# Designing a nanobody against an oxidoreductase

The target is an NAD(P)H-dependent oxidoreductase from Actinomycetota.

Target sequence: MTINVGCIVGSTSSQSINRKMMNGLIEIERGRDTGDVLDFHDISIRNLPLYDYELDDDFPPAAVALKEAIGRSDALIVATPEYNRSIPGPLKNAIDWASRPYGENSFGGKPVGIIGASVGAVGTAAAQQHLRNILAYLDAPTLGQPEVFVQFTEDRFAPDGSVVDASTREFLSDWLSAYREWVGRFVRTTVG

Starting nanobody, numbered sequentially along the chain: EVQLQASGGGLVQAGGSLRLSCAASGRTESTYNMAWFRQAPGKEREFVTAILKKTKLTSYTDSVKGRFTISRDNAKNTVYLEMNSLKPEDTAVYYCATRSGRGYVGRYRASNFAYWGQGTQVTVSS

Structure prediction before any mutation:
């Protein structure tokens, strides 16, 4: 079974450490021969205007593309930095667009995994608490454990995001196993 | 709850066109996401296209983009599929489907749809 995984990186920076960590995670999965195939697709949050409910009847092309990309996904991975103890504005804005219009929430029933990296010791823990609250409201079943709060350091990651530390690689591999099991509960529950 | 009636199939030569219809009846407030799926002999049902009720946002599988157009008439609770430039690989039973519940857009897998029409056969000869 192929599971389409939409990958959302919450930073738009060209030097995004969360983009690098997402790439490292995908590389780890491609080196594994485990059960169902995870097929990863990047879901861009770039070029979205600020959400405005007055546009619910005239969605911008970028918001249409976002909703289509989420809709094609069986599951999501969201990699978030932490700005001001919360998720970045662009990530929240993308969530606002994809949750609208009323009755057409793209997240409902869609399993989600959250990862996060920062240069600080907190490792995005506060941002992830906020994101879990947002996703709970949107009815997106989110993997609870293990949590991924990674300090992005050169002894753990190469500049391109490749995971060079053995214990970090093992931890992320174990997370992928938990994520796969979580997603499996939702994509395998009904045939019809 | 919701009943779906698909129609408009038939036999057509390659390069031809067909128009499918899917009429919804019953509790139609739950038809936020109406979709077409197709199933060729010996294959699993595959997503073709979907349209949302309020925004009428559309999604298409790559193999039909530019050739197929989905639309809906909410007053008639009916969804249409205009199929142009038909190819032999488009030969399948076409099913319309809708989701259960509060109209989440969700995933476009067959397992995410609760209500299905009986299907209409489309055959494209070479």
């Amino acid at each position: 079974m192929t599971i389409n995984v939409g990958c959302i990186v919450g930073s738009t920076s060209s030097q995004s450490i969360n983009r690098k960590m997402m790439n490292g995670l995908i590389e780890i999965e491609r080196g594994r021969d485990t059960g169902d195939v995870l097929d990863f697709h990047d879901i861009s949050i770039r070029n979205l205007p600020l959400y405005d409910y007055e546009l619910d009847d005239d969605f911008p092309p970028a918001a249409v593309a976002l909703k289509e990309a989420i809709g094609r996904s069986d599951a999501l991975i969201v990699a978030t930095p932490e700005y001001n103890r919360s998720i970045p504005g662009p990530l929240k804005n993308a969530i606002d667009w994809a949750s609208r219009p009323y009755g057409e929430n793209s997240f409902g029933g869609k399993p989600v995994g959250i990862i996060g990296a920062s240069v600080g010791a907190v490792g995005t823990a506060a941002a992830q608490q906020h994101l879990r609250n947002i996703l709970a409201y949107l009815d997106a079943p989110t993997l609870g454990q293990p949590e991924v709060f990674v300090q992005f350091t050169e002894d753990r990651f190469a500049p391109d995001g490749s995971v060079v530390d053995a214990s970090t690689r093992e931890f992320l591999s174990d997370w992928l196993s938990a994520y796969r099991e979580w997603v499996g509960r939702f994509v395998r529950t009904t045939v019809g | 709850e919701v009943q779906l009636q698909a129609s408009g199939g038939g036999l057509v030569q390659a390069g031809g066109s067909l128009r499918l219809s899917c009429a919804a009846s019953g509790r139609t407030e739950s038809t936020y996401n109406m979709a077409w799926f197709r199933q060729a002999p010996g294959k699993e049902r595959e997503f073709v296209t979907a349209i949302l009720k309020k925004t009428k946002l559309t999604s298409y599988t790559d193999s039909v983009k530019g050739r197929f157009t989905i639309s809906r008439d909410n007053a008639k609770n009916t969804v249409y599929l205009e199929m142009n430039s038909l190819k032999p690989e488009d030969t399948a039973v076409y099913y319309c489907a809708t989701r259960s519940g509060r109209g989440y857009v969700g995933r476009y897998r067959a397992s995410n749809f609760a209500y299905w029409g009986q299907g209409t056969q489309v055959t494209v000869s070479s």

Every structure and outcome here comes from computational prediction, and no binding was measured.

## 1. Leu57Ile/Tyr108Arg/Ser111Leu

In the binder's CDR2 loop, Leu57 rests against target Val64 and Lys67. In its CDR3 loop, Tyr108 lies on target Gly71 and Arg72, and Ser111 meets target Thr190. What does Leu57Ile/Tyr108Arg/Ser111Leu do?

The variant is predicted to bind more tightly and becomes the parent sequence, the basis for further changes. Ile57 keeps the old contacts and adds target Glu68, Arg108 only brushes the tyrosine's partners, and Leu111 settles against target Thr189. Better nonpolar packing may explain the gain, but no single change can be credited.

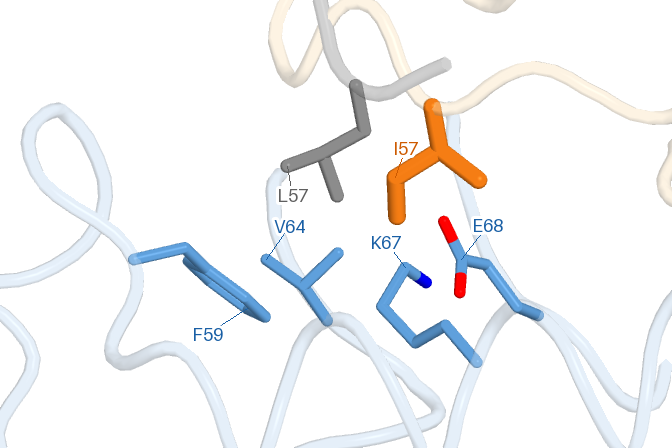
Leu57Ile beside target Val64, Lys67 and Glu68, with the old side chain gray, the new one orange and target residues blue. Dashes in these pictures mark polar contacts in a single prediction; the discussion ignores those that don't recur across predictions.

## 2. Lys53Asn

Binder Lys53, in CDR2, hydrogen-bonds to target Glu104 through its backbone. Does swapping the side chain in Lys53Asn matter?

The modelled interaction gets weaker, so lysine stays. Asn53 preserves the backbone bond, while binder Arg107 loses its packing against target Gly109. The local contacts do not explain the decline.

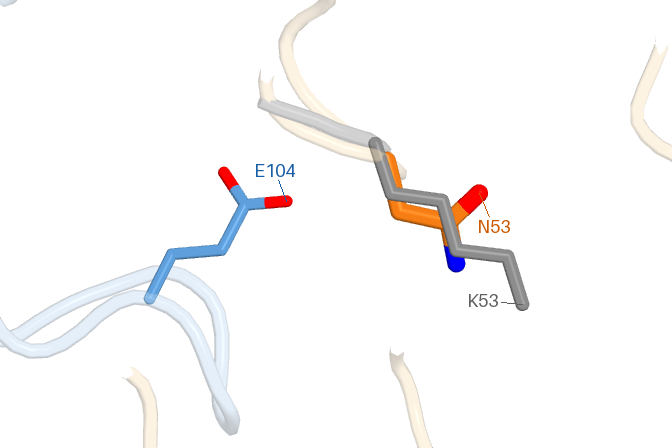
Lys53Asn next to target Glu104.

## 3. Thr55His/Ile57Val/Tyr104Phe

Binder Thr55 sits against target Phe59 and Pro101 and hydrogen-bonds to target Glu104. Binder Ile57 covers the target helix at Val64, Lys67 and Glu68, and Tyr104 in CDR3 grazes target Gly103, Asn105 and Gly108. How does Thr55His/Ile57Val/Tyr104Phe fare?

It is predicted to be severely damaging and is dropped. The binder can no longer be placed reliably, so there are no new contacts to read. Histidine may crowd the threonine's site, or valine may cover the helix less well.

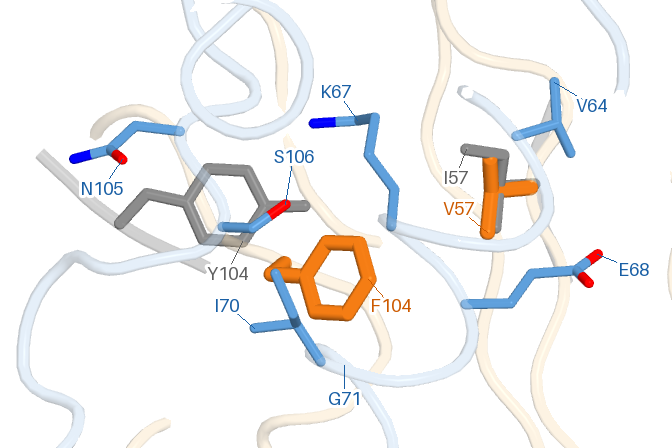
Tyr104Phe and Ile57Val laid onto the earlier pose, near target Val64, Lys67, Glu68 and Asn105.

## 4. Thr58Asp/Gly103Asp/Gly106Leu

Thr58 in CDR2 lightly touches target Glu68. In CDR3, binder Gly103 skims the target's own Gly103, and binder Gly106 makes a backbone hydrogen bond to target Lys110. What follows from Thr58Asp/Gly103Asp/Gly106Leu?

Predicted binding is far weaker, and the parent sequence stands. No dependable arrangement of the complex emerges. Aspartate near target Glu68 could be repelled, and replacing the glycines could restrict the loop, but this variant cannot separate those effects.

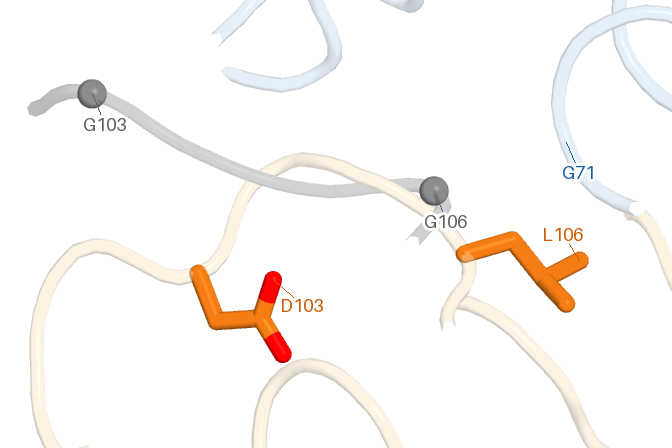
Gly106Leu and Gly103Asp with target Gly71.

## 5. Tyr104Gln/Gly106Asn/Arg107Tyr

Within CDR3, Tyr104 has only glancing contacts, Gly106 bonds to target Lys110, and Arg107 leans on target Gly109 and bonds to its backbone. What happens with Tyr104Gln/Gly106Asn/Arg107Tyr?

The modelled interaction gets stronger, and all three changes are carried forward. The binder shifts its pose. Gln104 lies along target Glu104, Asn105 and Ser106, with its backbone bonded to target Gly108 and Lys110. Asn106 fits against target Arg72, Ser73 and Asp74, hydrogen-bonding to Asp74 and the Arg72 backbone, while Tyr107 covers target Gly71.

Target Glu68 also gains a hydrogen bond from binder Ser59 and a salt bridge from binder Arg108. The benefit probably comes from this wider polar network.

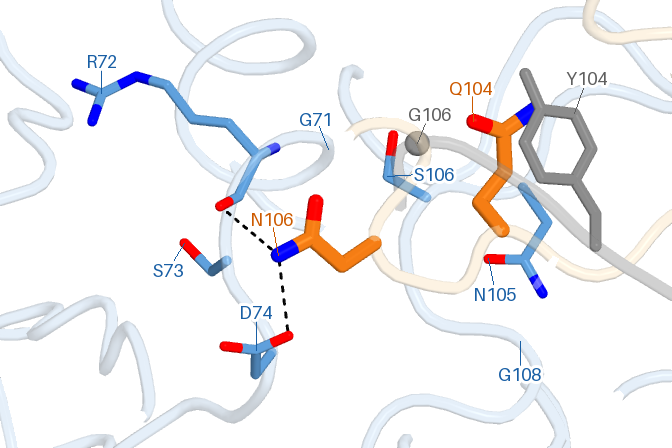
Tyr104Gln and Gly106Asn near target Arg72, Asp74, Asn105 and Gly108, with the old binder laid onto the new pose.

## 6. Arg109Glu/Asn112Asp/Ala114Val

Further along CDR3, Arg109 forms a salt bridge with target Asp74 and bonds to the backbone of target Thr2. Binder Asn112 touches target Val191, and binder Ala114 has no stable partner. How does the complex respond to Arg109Glu/Asn112Asp/Ala114Val?

This variant is predicted to bind much more weakly and is set aside. Glu109 merely grazes target Val187, Thr189 and Thr190, and neither Asp112 nor Val114 holds a contact. The pose moves, and binder Lys54 and Ser59 lose hydrogen bonds, although Lys54 finds a salt bridge with target Asp57. Reversing the charge that faced target Asp74 is a likely cause, though it is not tested alone.

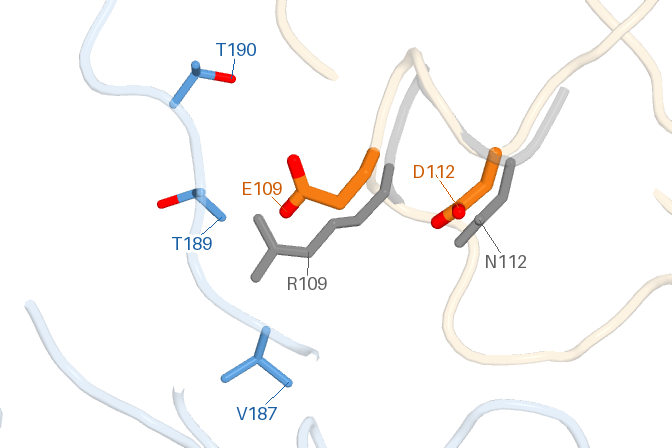
Arg109Glu and Asn112Asp near target Val187, Thr189 and Thr190, with the old binder laid onto the new pose.

## 7. Thr58Asp

Binder Thr58 still makes only faint contact with target Glu68. What does Thr58Asp do by itself?

The change is predicted to be highly damaging, so threonine remains. The binder again has no trustworthy placement. Repulsion from target Glu68 or a disturbed CDR2 shape could be responsible, and this change may have been enough to undo variant 4.

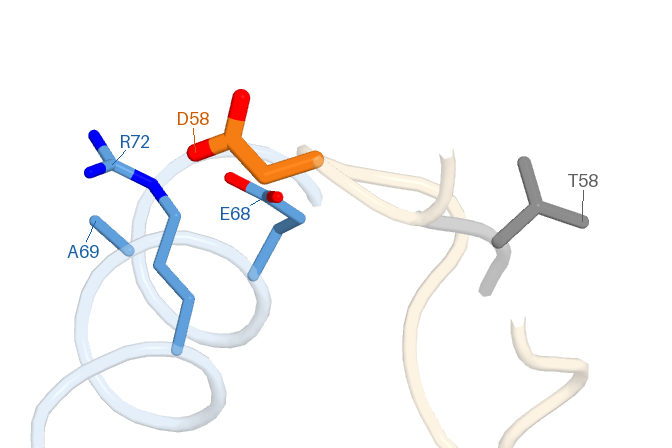
Thr58Asp laid onto the earlier pose, near target Glu68, Ala69 and Arg72.

## 8. Thr55Ser

Binder Thr55 contacts target Phe59 and Pro101, and both its backbone and side chain bond to target Glu104. What comes of removing a methyl group with Thr55Ser?

Serine is predicted to be advantageous and enters the parent sequence. It keeps the bonds to target Glu104 and the contact with Pro101 but leaves Phe59, and binder Val105 loosens from target Gly109. No added contact explains the gain; perhaps the smaller residue positions its hydroxyl more easily.

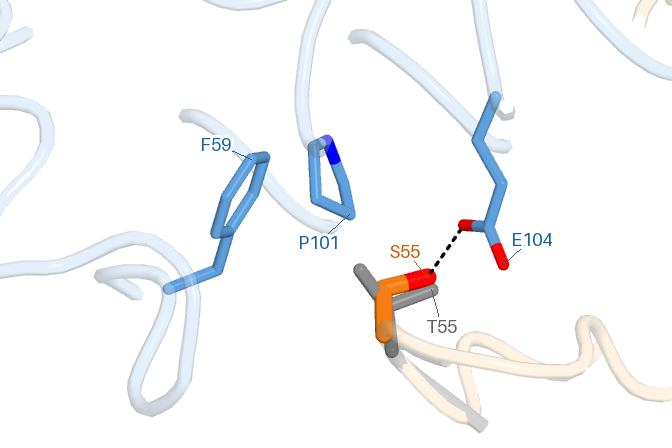
Thr55Ser among target Phe59, Pro101 and Glu104.

## 9. Val105Leu

Val105 in CDR3 now only just reaches target Gly71, Gly108, Gly109 and Lys110. How does Val105Leu affect the interface?

Tighter binding is predicted, and leucine is kept. It rests against target Gly109. Glycine leaves its backbone exposed, and the longer side chain plausibly closes a gap above it.

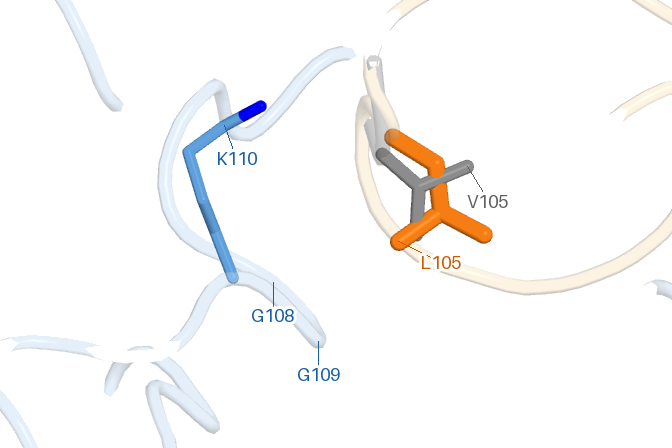
Val105Leu beside target Gly108, Gly109 and Lys110.

## 10. Tyr32Ile

Tyr32, in the binder's CDR1, has a marginal contact with target Gly103. What is the effect of trading its ring for a branched chain in Tyr32Ile?

The modelled interaction strengthens, making this the new parent sequence. Ile32 only skims target Gly103 and Glu104, and binder Gln104 loses its packing with target Ser106. These contacts offer no clear reason for the improvement.

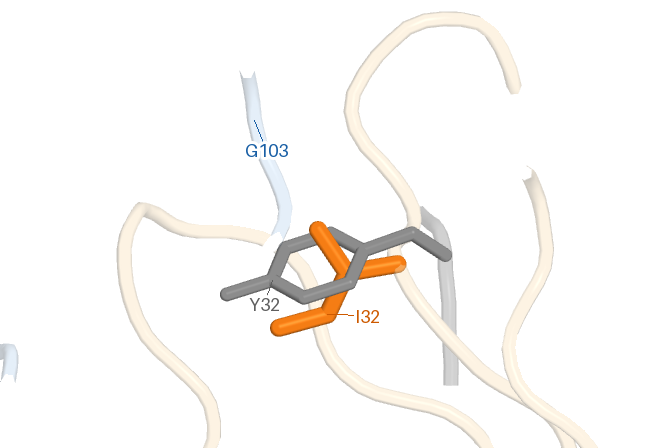
Tyr32Ile near target Gly103.

## 11. Arg108Asn

Binder Arg108 forms a salt bridge with target Glu68 but also lies against the like-charged target Arg72. Which way does the neutral replacement Arg108Asn tip the balance?

The variant is predicted to bind more weakly, and arginine is retained. Asn108 touches target Arg72 and bonds to its backbone, and binder Tyr107 gains contact with the same residue. The lost salt bridge seems to be worth more than these additions and the relief from repulsion.

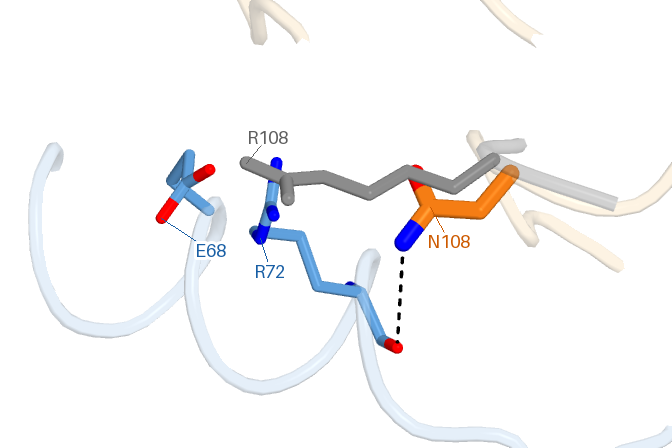
Arg108Asn with target Glu68 and Arg72.

## 12. Ser59Asn/Gly103Ala/Arg109Leu

Binder Ser59 hydrogen-bonds to target Glu68, binder Gly103 brushes target Asn105 and Gly108, and binder Arg109 holds target Thr2 and Asp74. What does Ser59Asn/Gly103Ala/Arg109Leu bring?

The modelled interaction gets far weaker, and none of the changes is kept. Asn59 preserves the hydrogen bond and Ala103 stays peripheral, but Leu109 loses the arginine's polar bonds and scarcely reaches target Asp74. The salt bridge from binder Arg108 to target Glu68 also disappears. As in variant 6, removing Arg109 is the leading suspect, though its companions may contribute.

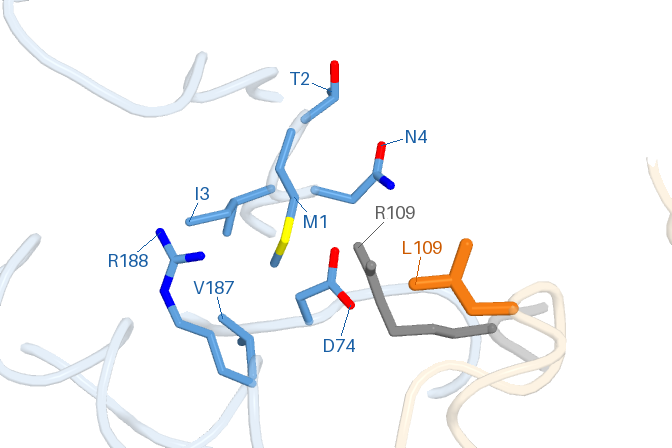
Arg109Leu near target Thr2, Asn4, Asp74 and Val187.

## 13. Leu52Phe

Leu52 in CDR2 lies against target Glu104. How does an aromatic ring do here, in Leu52Phe?

It is predicted to be damaging, so the parent sequence keeps leucine. Phe52 touches the same target residue, and binder Gln104 even gains contacts, so the cause is not evident. A rigid ring may fit less well beside a glutamate already surrounded by CDR2.

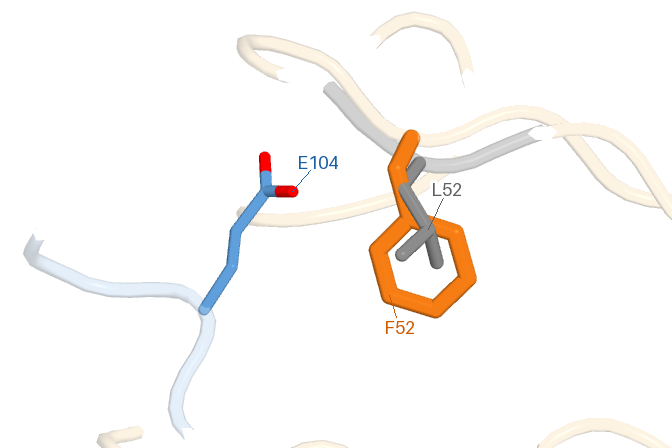
Leu52Phe beside target Glu104.

## 14. Thr58Val

Binder Thr58 sits at the fringe of target Glu68. What if Thr58Val replaces its hydroxyl with a methyl group?

The change is predicted to be tolerated, with binding about the same, and the parent sequence is left as it is. Val58 makes the same faint contact. The hydroxyl thus appears dispensable, which suggests that aspartate suffers from its charge or its lack of threonine's branched shape.

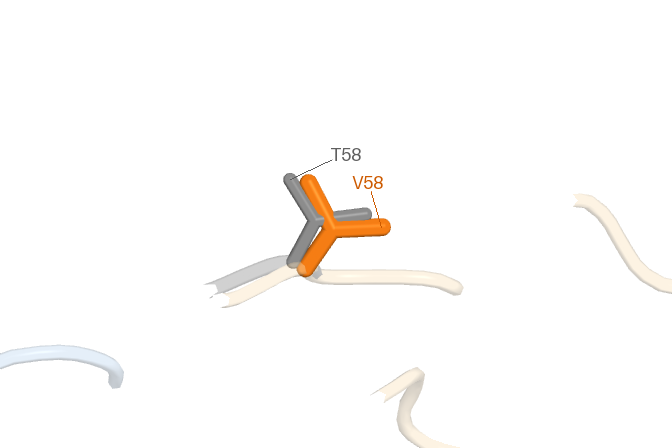
Thr58Val, with no target residue close enough to be drawn.

## 15. Leu105Phe

Binder Leu105 rests on target Gly109. What does a further increase in size, Leu105Phe, do?

Much weaker binding is predicted, and leucine stays. Phe105 lies instead against target Tyr102 and Gly103, pairing its backbone with those of target Glu104 and Asn105. Binder Gln104 loses its bonds to target Asn105 and Lys110, and binder Tyr107 loses one to the backbone of target Glu68. The ring probably cannot fit the leucine's site and pulls its neighbours out of place.

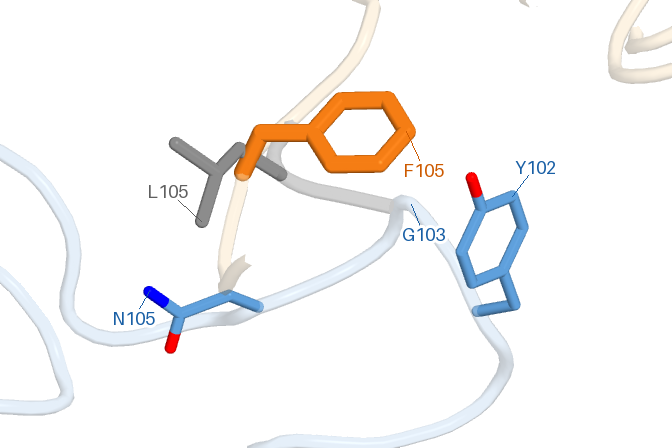
Leu105Phe near target Tyr102, Gly103 and Asn105, with the old binder laid onto the new pose.

## The resulting design

The best design carries Tyr32Ile/Thr55Ser/Leu57Ile/Tyr104Gln/Val105Leu/Gly106Asn/Arg107Tyr/Tyr108Arg/Ser111Leu. It is predicted to bind far more tightly than the starting nanobody, and its interface is modelled with confidence.

Final sequence: EVQLQASGGGLVQAGGSLRLSCAASGRTESTINMAWFRQAPGKEREFVTAILKKSKITSYTDSVKGRFTISRDNAKNTVYLEMNSLKPEDTAVYYCATRSGRGQLNYRRALNFAYWGQGTQVTVSS

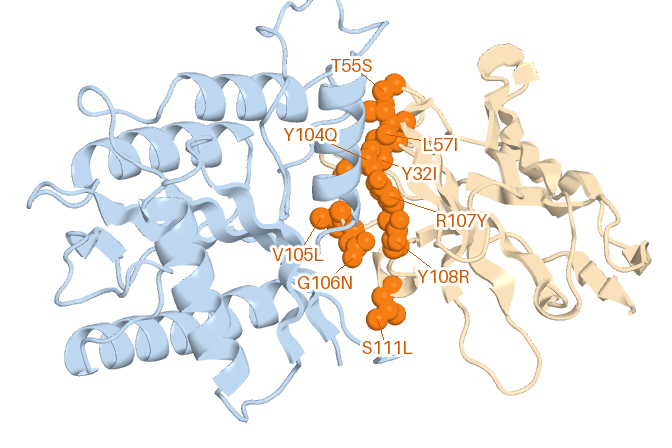
The final complex, with the target pale blue, the binder pale orange and side chains that differ from the start as orange spheres.

## What this target wants from a binder

The predictions favor a CDR2 that wraps target Glu104, using leucine at 52, backbone hydrogen bonds from positions 53 to 55, and a small hydroxyl side chain at 55. Lysine is preferred to asparagine at 53. On the target helix, binder Ile57 covers Val64 and Lys67, and binder Ser59 bonds to Glu68.

In CDR3, they favor arginines at 108 and 109, facing target Glu68 and Asp74, and a medium-sized nonpolar residue at 105, where leucine outperforms valine and phenylalanine. Binder Gln104, Asn106 and Tyr107 are supported as a hydrogen-bonding group, and Leu111 lies against target Arg188 and Thr189. In CDR1, isoleucine is preferred to tyrosine at 32.

The predictions argue against aspartate at binder position 58 and phenylalanine at 52 or 105. Replacing Arg109, or placing histidine at 55 or leucine at 106, also looks risky, although that evidence comes only from combined changes.